Client: Which surface does this minibinder cover on its target, a bacterial acyl-CoA dehydrogenase family protein?
The target sequence is: MLPVPKNDLETYQQIQTMARKFADEVIRPVAEKLDHDESFPSDIYQKMGELGLFGITVPDTLGGVGLDSYAYAIVMEELSRGYASIADQCGLVELIGTLLTRYGTPEQQRSWIPEVVSARKKVAYCI
The starting binder is: SKRDIARTALELAEDGKKDVAEQAAAYLESISKGDPELSRLASELLEAIRRGDIDRAREVLDRIERL

Folding the sequences together gives this model.
């Protein structure tokens, strides 16, 4: 059965435009440095978490935004335009958030999900 | 959280990233339609950012954070 979009069209348009502007105005200007250093700038990572770009499908009760897989696909496409490894990081955080939401104990969820989706911690989860 | 989106929108505006700041506020408004008070405050935040009225935007953010 195909998933049904749970949000209105305006919401999908707004997250698309925000992700696009973030990629254009924030990520793109530093993309050359990322290629040379292979480092992930912590200030960009932090802002992505604060804007909800990591917890797109994670319930808002656990610190996410509570959107759906359509919104996630849109964000991944727009972030890839800025720099592919940042989009890969977004995908990894989303996967971890989804697995903890579905399979984690309540204690694992409370201690890990808010930190991961807000980007307060941990690039280390991505290794 | 949705409150984090509001704070980051203001921070982006203060950092001269006005276009993405406006879009962050508009996005917050669109995902907050189920919470009329937050949706209204997000709209006020967007309008203040559009005008460059940072003092007003901070006042609105303070109210969002008190919700």
């Amino acid at each position: 059965m195909l998933p049904v979009p749970k949000n209105d069209l305006e919401t999908y348009q707004q997250i698309q435009t925000m992700a696009r502007k973030f990629a254009d105005e924030v990520i793109r200007p530093v993309a050359e440095k990322l290629d040379h250093d292979e480092s992930f700038p912590s200030d960009i990572y932090q802002k992505m978490g604060e804007l909800g770009l990591f917890g797109i499908t994670v319930p808002d009760t656990l610190g996410g935004v509570g959107l759906d897989s359509y919104a996630y696909a849109i964000v991944m496409e727009e972030l890839s335009r800025g720099y592919a490894s940042i989009a890969d990081q977004c995908g990894l955080v989303e996967l971890i958030g989804t697995l903890l939401t579905r399979y984690g104990t309540p204690e694992q969820q409370r201690s890990w999900i808010p930190e991961v989706v807000s980007a307060r911690k941990k690039v280390a989860y991505c290794i | 959280s949705k409150r984090d989106i509001a704070r980051t929108a203001l921070e982006l505006a203060e950092d001269g990233k006005k276009d993405v700041a406006e879009q962050a506020a508009a996005y917050l408004e669109s995902i907050s339609k189920g919470d009329p008070e937050l949706s209204r405050l997000a709209s006020e935040l967007l309008e203040a950012i559009r005008r460059g009225d940072i003092d007003r935007a901070r006042e609105v953010l303070d109210r969002i954070e008190r919700l």

Consultant: A mostly helical face. The binder's first helix lies against target K47, E50 and L51. Its second crosses target I15, M18, F22 and L67, a nonpolar patch edged by Q14, K21 and E25. All structures and binding effects here are computed, not measured.

Client: What should I expect from Y27->N/E44->Q?

Consultant: Complex formation is predicted to be favoured, so this mutant becomes the parent sequence. Binder Y27 lies against target Q14, I15, M18 and L67, whereas asparagine reaches only Q14. Position 44, in the third helix, has no lasting target contact either way. The contacts don't explain the gain, and neither mutation can be credited alone.

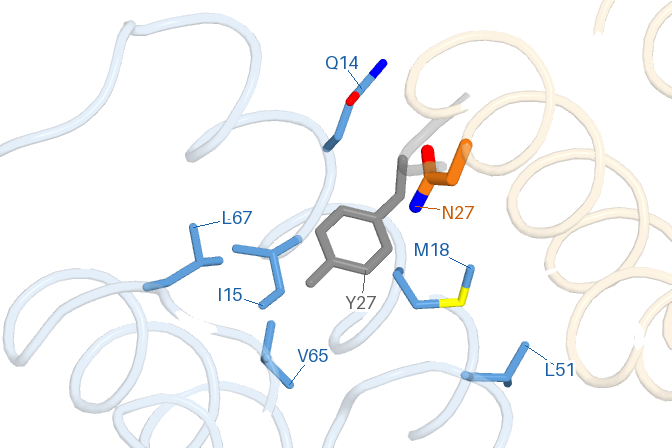
Y27->N beside target Q14, I15, M18 and L67, with the old side chain gray, the new one orange and target residues blue. In every panel, a dashed line is a polar contact in that particular model; the description keeps to bonds found in a majority of the models.

Client: Does S39->R give better affinity than the parent sequence?

Consultant: No, predicted affinity is about equal, so S39 stays. Neither side chain at this third-helix position holds on to the target.

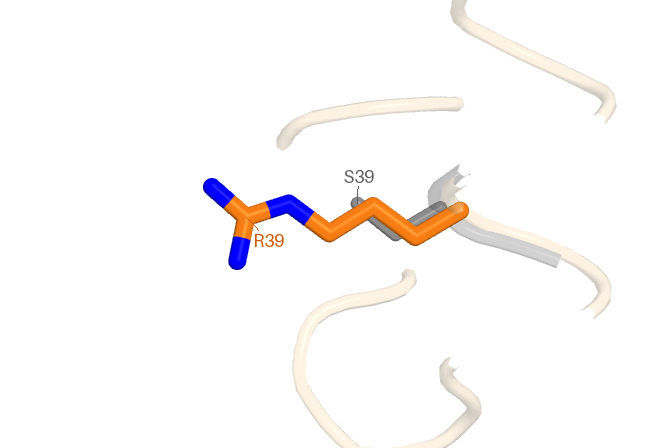
S39->R, with no target residue near enough to draw.

Client: D4->E/T8->N/L12->M: keep or toss?

Consultant: Toss; predicted binding worsens sharply, with no reliable placement on the target. In the parent's first helix, D4 rests against target E50, T8 hydrogen-bonds to it and touches K47 and L51, and L12 meets K47. Reshaping all three may spoil that fit.

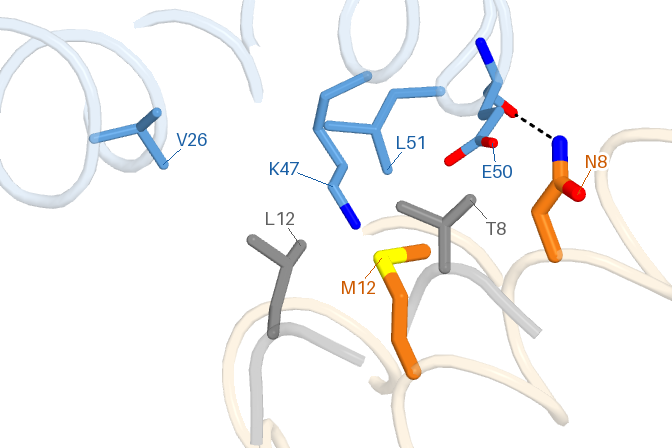
T8->N/L12->M near target V26, K47, E50 and L51.

Client: Does L12->Q/V20->L tighten or loosen the complex?

Consultant: It loosens the modelled complex greatly, leaving the binder's position uncertain. Binder L12 normally lies on target K47, and V20, in the second helix, on K21, F22 and E25. Glutamine sacrifices nonpolar surface and leucine adds bulk; either could be responsible.

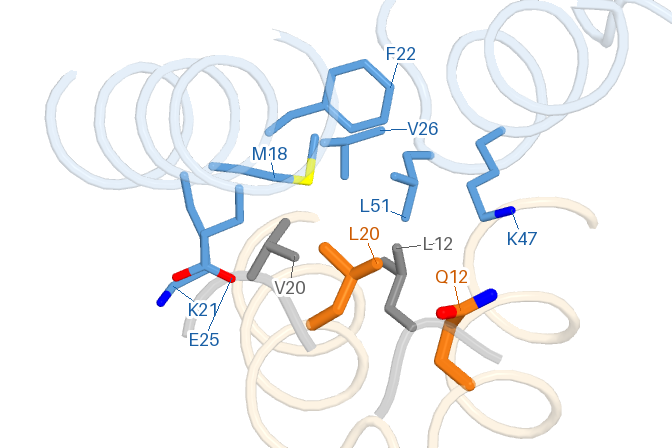
L12->Q/V20->L among target K21, F22, E25, K47 and L51.

Client: How does A24->L affect complex formation?

Consultant: It is predicted to be strongly disfavoured, and no dependable arrangement emerges. Binder A24, in the second helix, just grazes target M18 and L51. That gap probably accommodates a methyl group but not leucine.

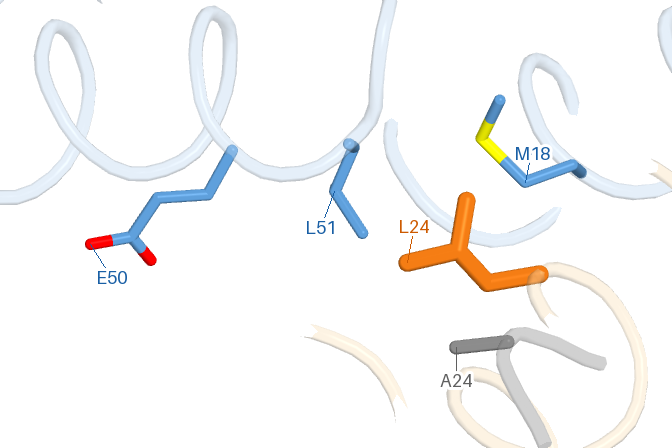
A24->L facing target M18, E50 and L51.

Client: Is affinity better with E11->K/K18->R/Q23->Y?

Consultant: No, predicted affinity is far poorer, without a convincing docked structure. In the parent, E11 forms a salt bridge with target K47, despite sitting near E50; K18 brushes target E25; and Q23 lies on target T17, M18 and K21. Charge reversal near K47 or crowding by tyrosine could each hurt.

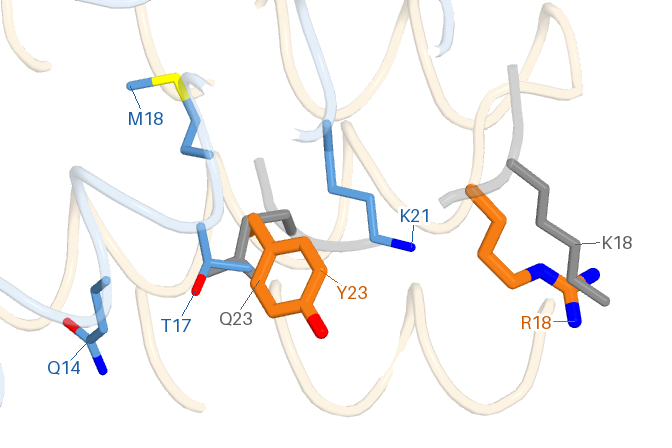
K18->R/Q23->Y with target Q14, T17, M18 and K21.

Client: Keep or toss N27->F?

Consultant: Keep; predicted binding improves, making this the parent sequence. Where asparagine touches only target Q14, phenylalanine also reaches I15, M18, V65 and L67. Burying a ring in that greasy patch likely helps. The original tyrosine covers similar ground, so perhaps its hydroxyl is unwelcome there, though the two rings are never compared directly.

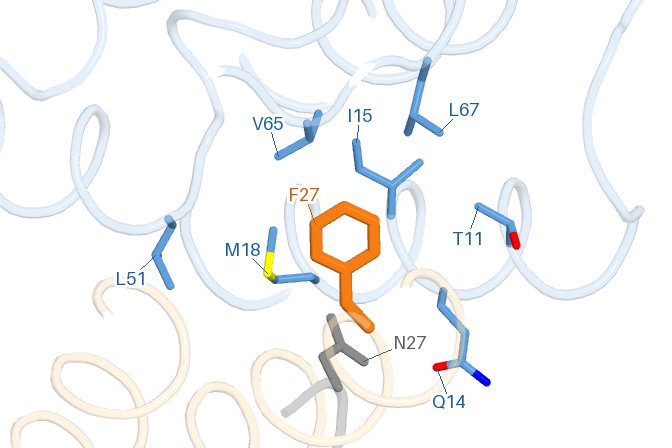
N27->F amid target Q14, I15, M18, V65 and L67.

Client: Is the complex tighter or looser with D4->S/D15->E?

Consultant: Neither; the modelled complex is about as stable, and the parent stands. Binder S4 keeps aspartate's contact with target E50 and adds a hydrogen bond to its backbone. E15 forms a salt bridge with target K47, which D15 only skims. Such polar bonds may gain little because they compete with water.

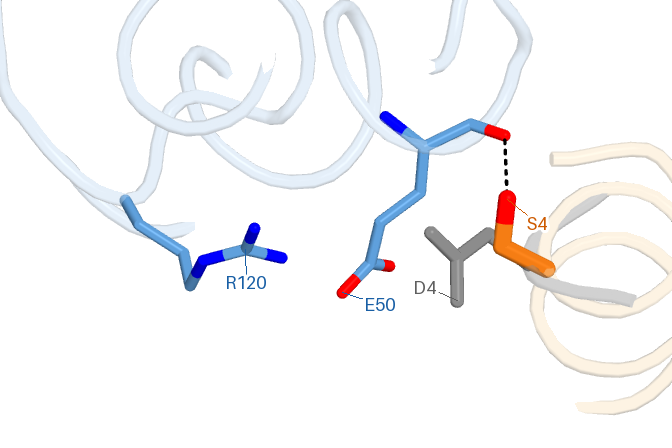
D4->S beside target E50 and R120.

Client: What is the prediction for K2->Y/D15->G/V20->D?

Consultant: Complex formation is predicted to be heavily disfavoured, with no trustworthy binding mode. The mutant gives up binder K2's salt bridge to target D60, puts helix-weakening glycine near target K47, and replaces V20, which sits on target K21 and F22, with an acid. Charge against that ring could be costly, but the causes aren't separable.

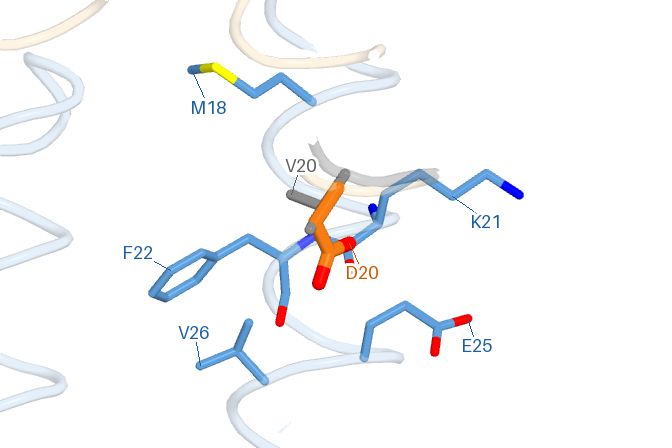
V20->D, overlaid on the parent's pose, with target M18, K21, F22 and E25.

Client: Does T8->Q/Q23->S/E29->R raise affinity?

Consultant: Yes, predicted affinity is better, and all three enter the parent sequence. Like threonine, binder Q8 hydrogen-bonds to target E50 and touches K47 and L51, but it also lies along E50. S23 retains target T17 and M18 while releasing K21. R29 comes just within reach of target E10, where glutamate has no stable contact. Binder L12 also shifts from target K47 to L51, and D15 pairs with K47. Longer reach and better charge matching may both contribute.

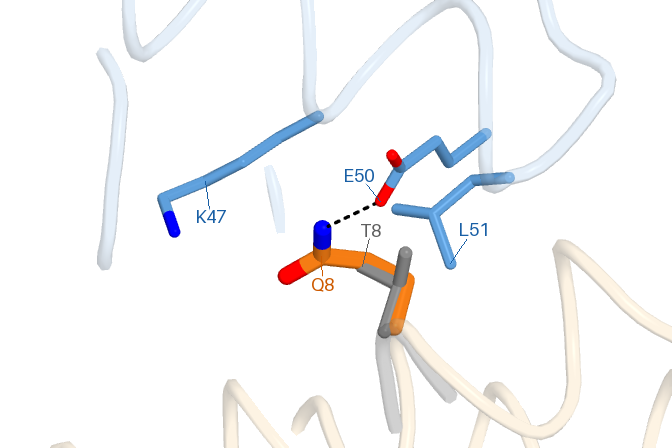
T8->Q against target K47, E50 and L51.

Client: And S39->R on this parent, keep or toss?

Consultant: Either; predicted binding is essentially unaffected, so serine remains. Unlike serine, the arginine brushes target E10, probably too lightly to matter.

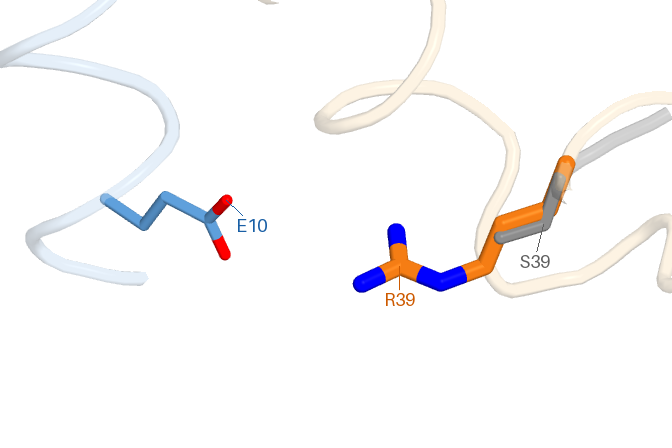
S39->R near target E10.

Client: Does D35->G/V60->I tighten or loosen things?

Consultant: Neither; the computed complex is much the same, and the parent is retained. Binder position 35 lies in a loop and 60 in the fourth helix, and neither engages the target before or after.

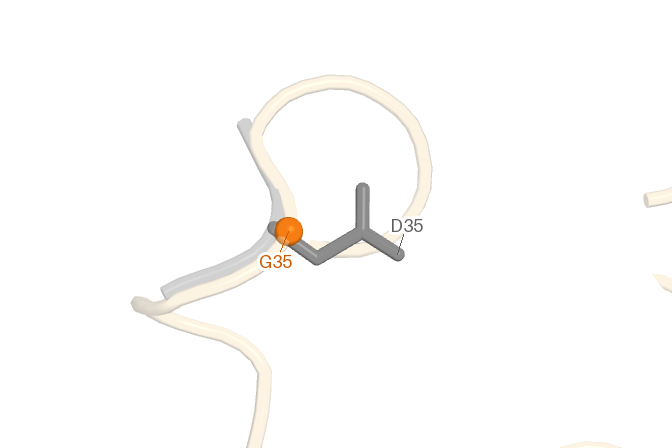
D35->G, with no target residue in drawing range.

Client: What follows from K17->Y/L67->Q?

Consultant: Complex formation is predicted to be about unaffected, so neither is adopted. Binder K17, in a loop, hydrogen-bonds to the backbone of target E25, while tyrosine instead leans on E25 and V26, possibly an even trade. The binder's own position 67, at its tail, stays free of lasting contacts.

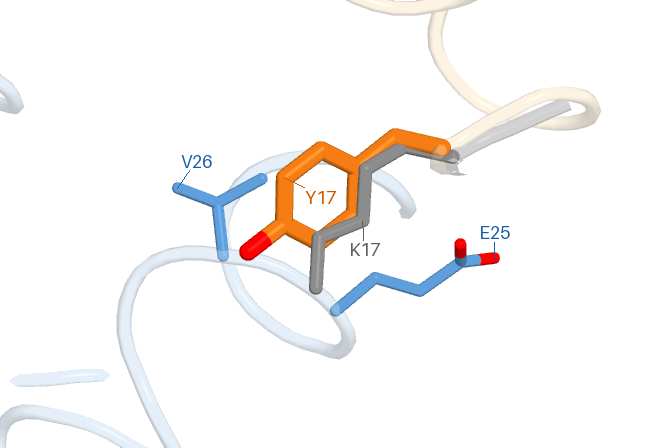
K17->Y beside target E25 and V26.

Client: Does I54->F/E59->R improve affinity?

Consultant: No, expected affinity is about equal, and the parent stays. Both positions belong to the binder's fourth helix, where neither old nor new side chains grip the target.

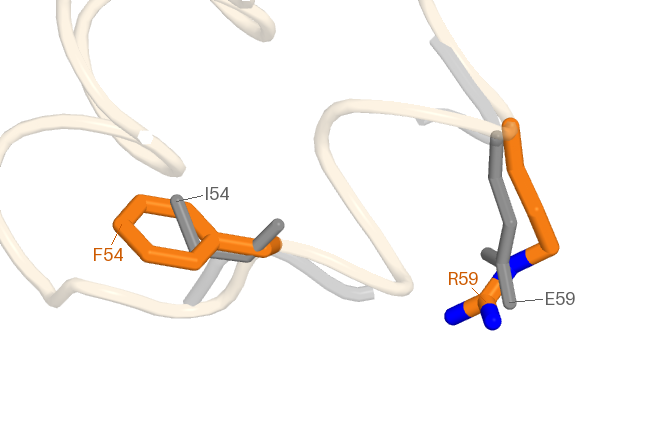
I54->F/E59->R, with no target residue close enough to show.

Client: R63->E: keep or toss?

Consultant: Either; predicted binding hardly changes, so R63 remains. This charge reversal is also in the fourth helix, with no target partner for either side chain.

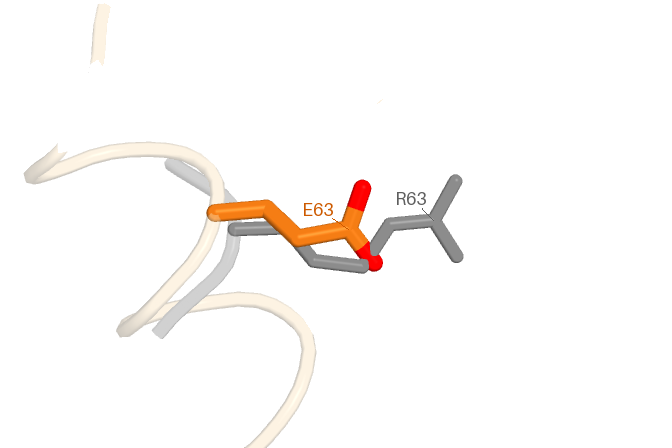
R63->E, with no target residue nearby to draw.

Client: Does I31->P tighten or loosen the complex?

Consultant: It loosens the modelled complex greatly and is rejected. Binder I31, late in the second helix, rests on target V65 and L67, and proline loses both. The binder shifts, also breaking its S1 backbone bond to target G63 and its D15 salt bridge to target K47. Proline probably distorts the helix as well as removing a nonpolar contact.

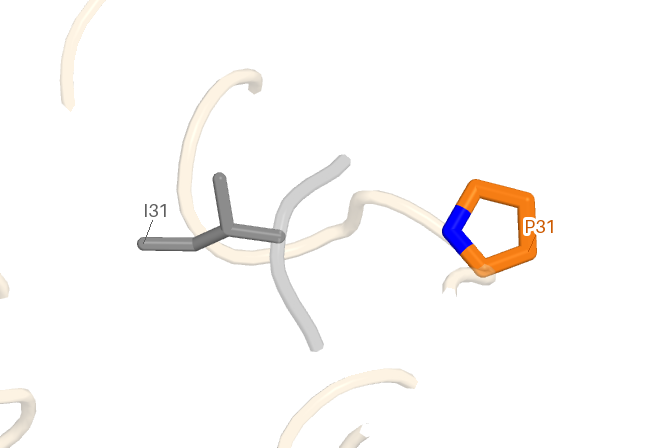
I31->P, with the parent overlaid on the mutant's pose and no target residue near enough to draw.

Client: Which design comes out best?

Consultant: The one carrying T8->Q/Q23->S/Y27->F/E29->R/E44->Q. It is predicted to bind far better than the starting binder, with a confidently modelled interface.
Its sequence is: SKRDIARQALELAEDGKKDVAESAAAFLRSISKGDPELSRLASQLLEAIRRGDIDRAREVLDRIERL

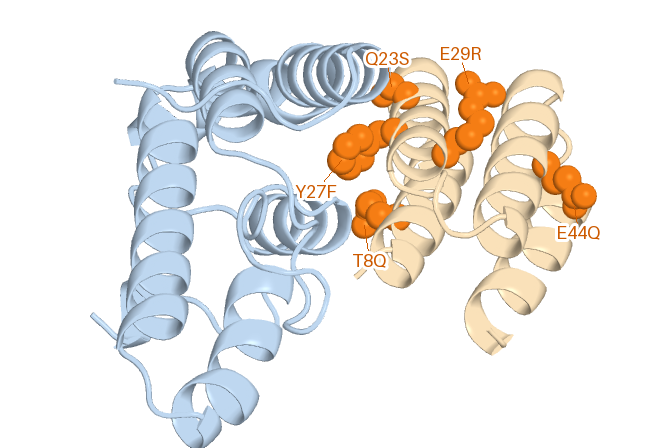
The final complex, with the target pale blue, the binder pale orange and side chains that differ from the start as orange spheres.

Client: So what does this target want from a binder?

Consultant: The predictions favour nonpolar side chains, sized to fit, along the binder's second helix: phenylalanine at 27 over target I15, M18 and L67, isoleucine at 31 on V65 and L67, and little alanine at 24 against M18. Valine at 20 covers target F22, and both mutants replacing it fare badly, although each carries other mutations.

Around that centre, the best design uses binder Q8 to hydrogen-bond with target E50, I5 and L12 to cover L51, and a small S23 beside T17 and M18. Binder D15 pairs with target K47, and binder K33 with target D8 and E10. These contacts are less firmly established, since none is tested alone.

Avoid bulk at binder position 24 and proline at 31, and be wary of size or charge at 20. Extra polar bonds at the rim don't guarantee a predicted gain, and the mutants confined to positions away from the interface offer none.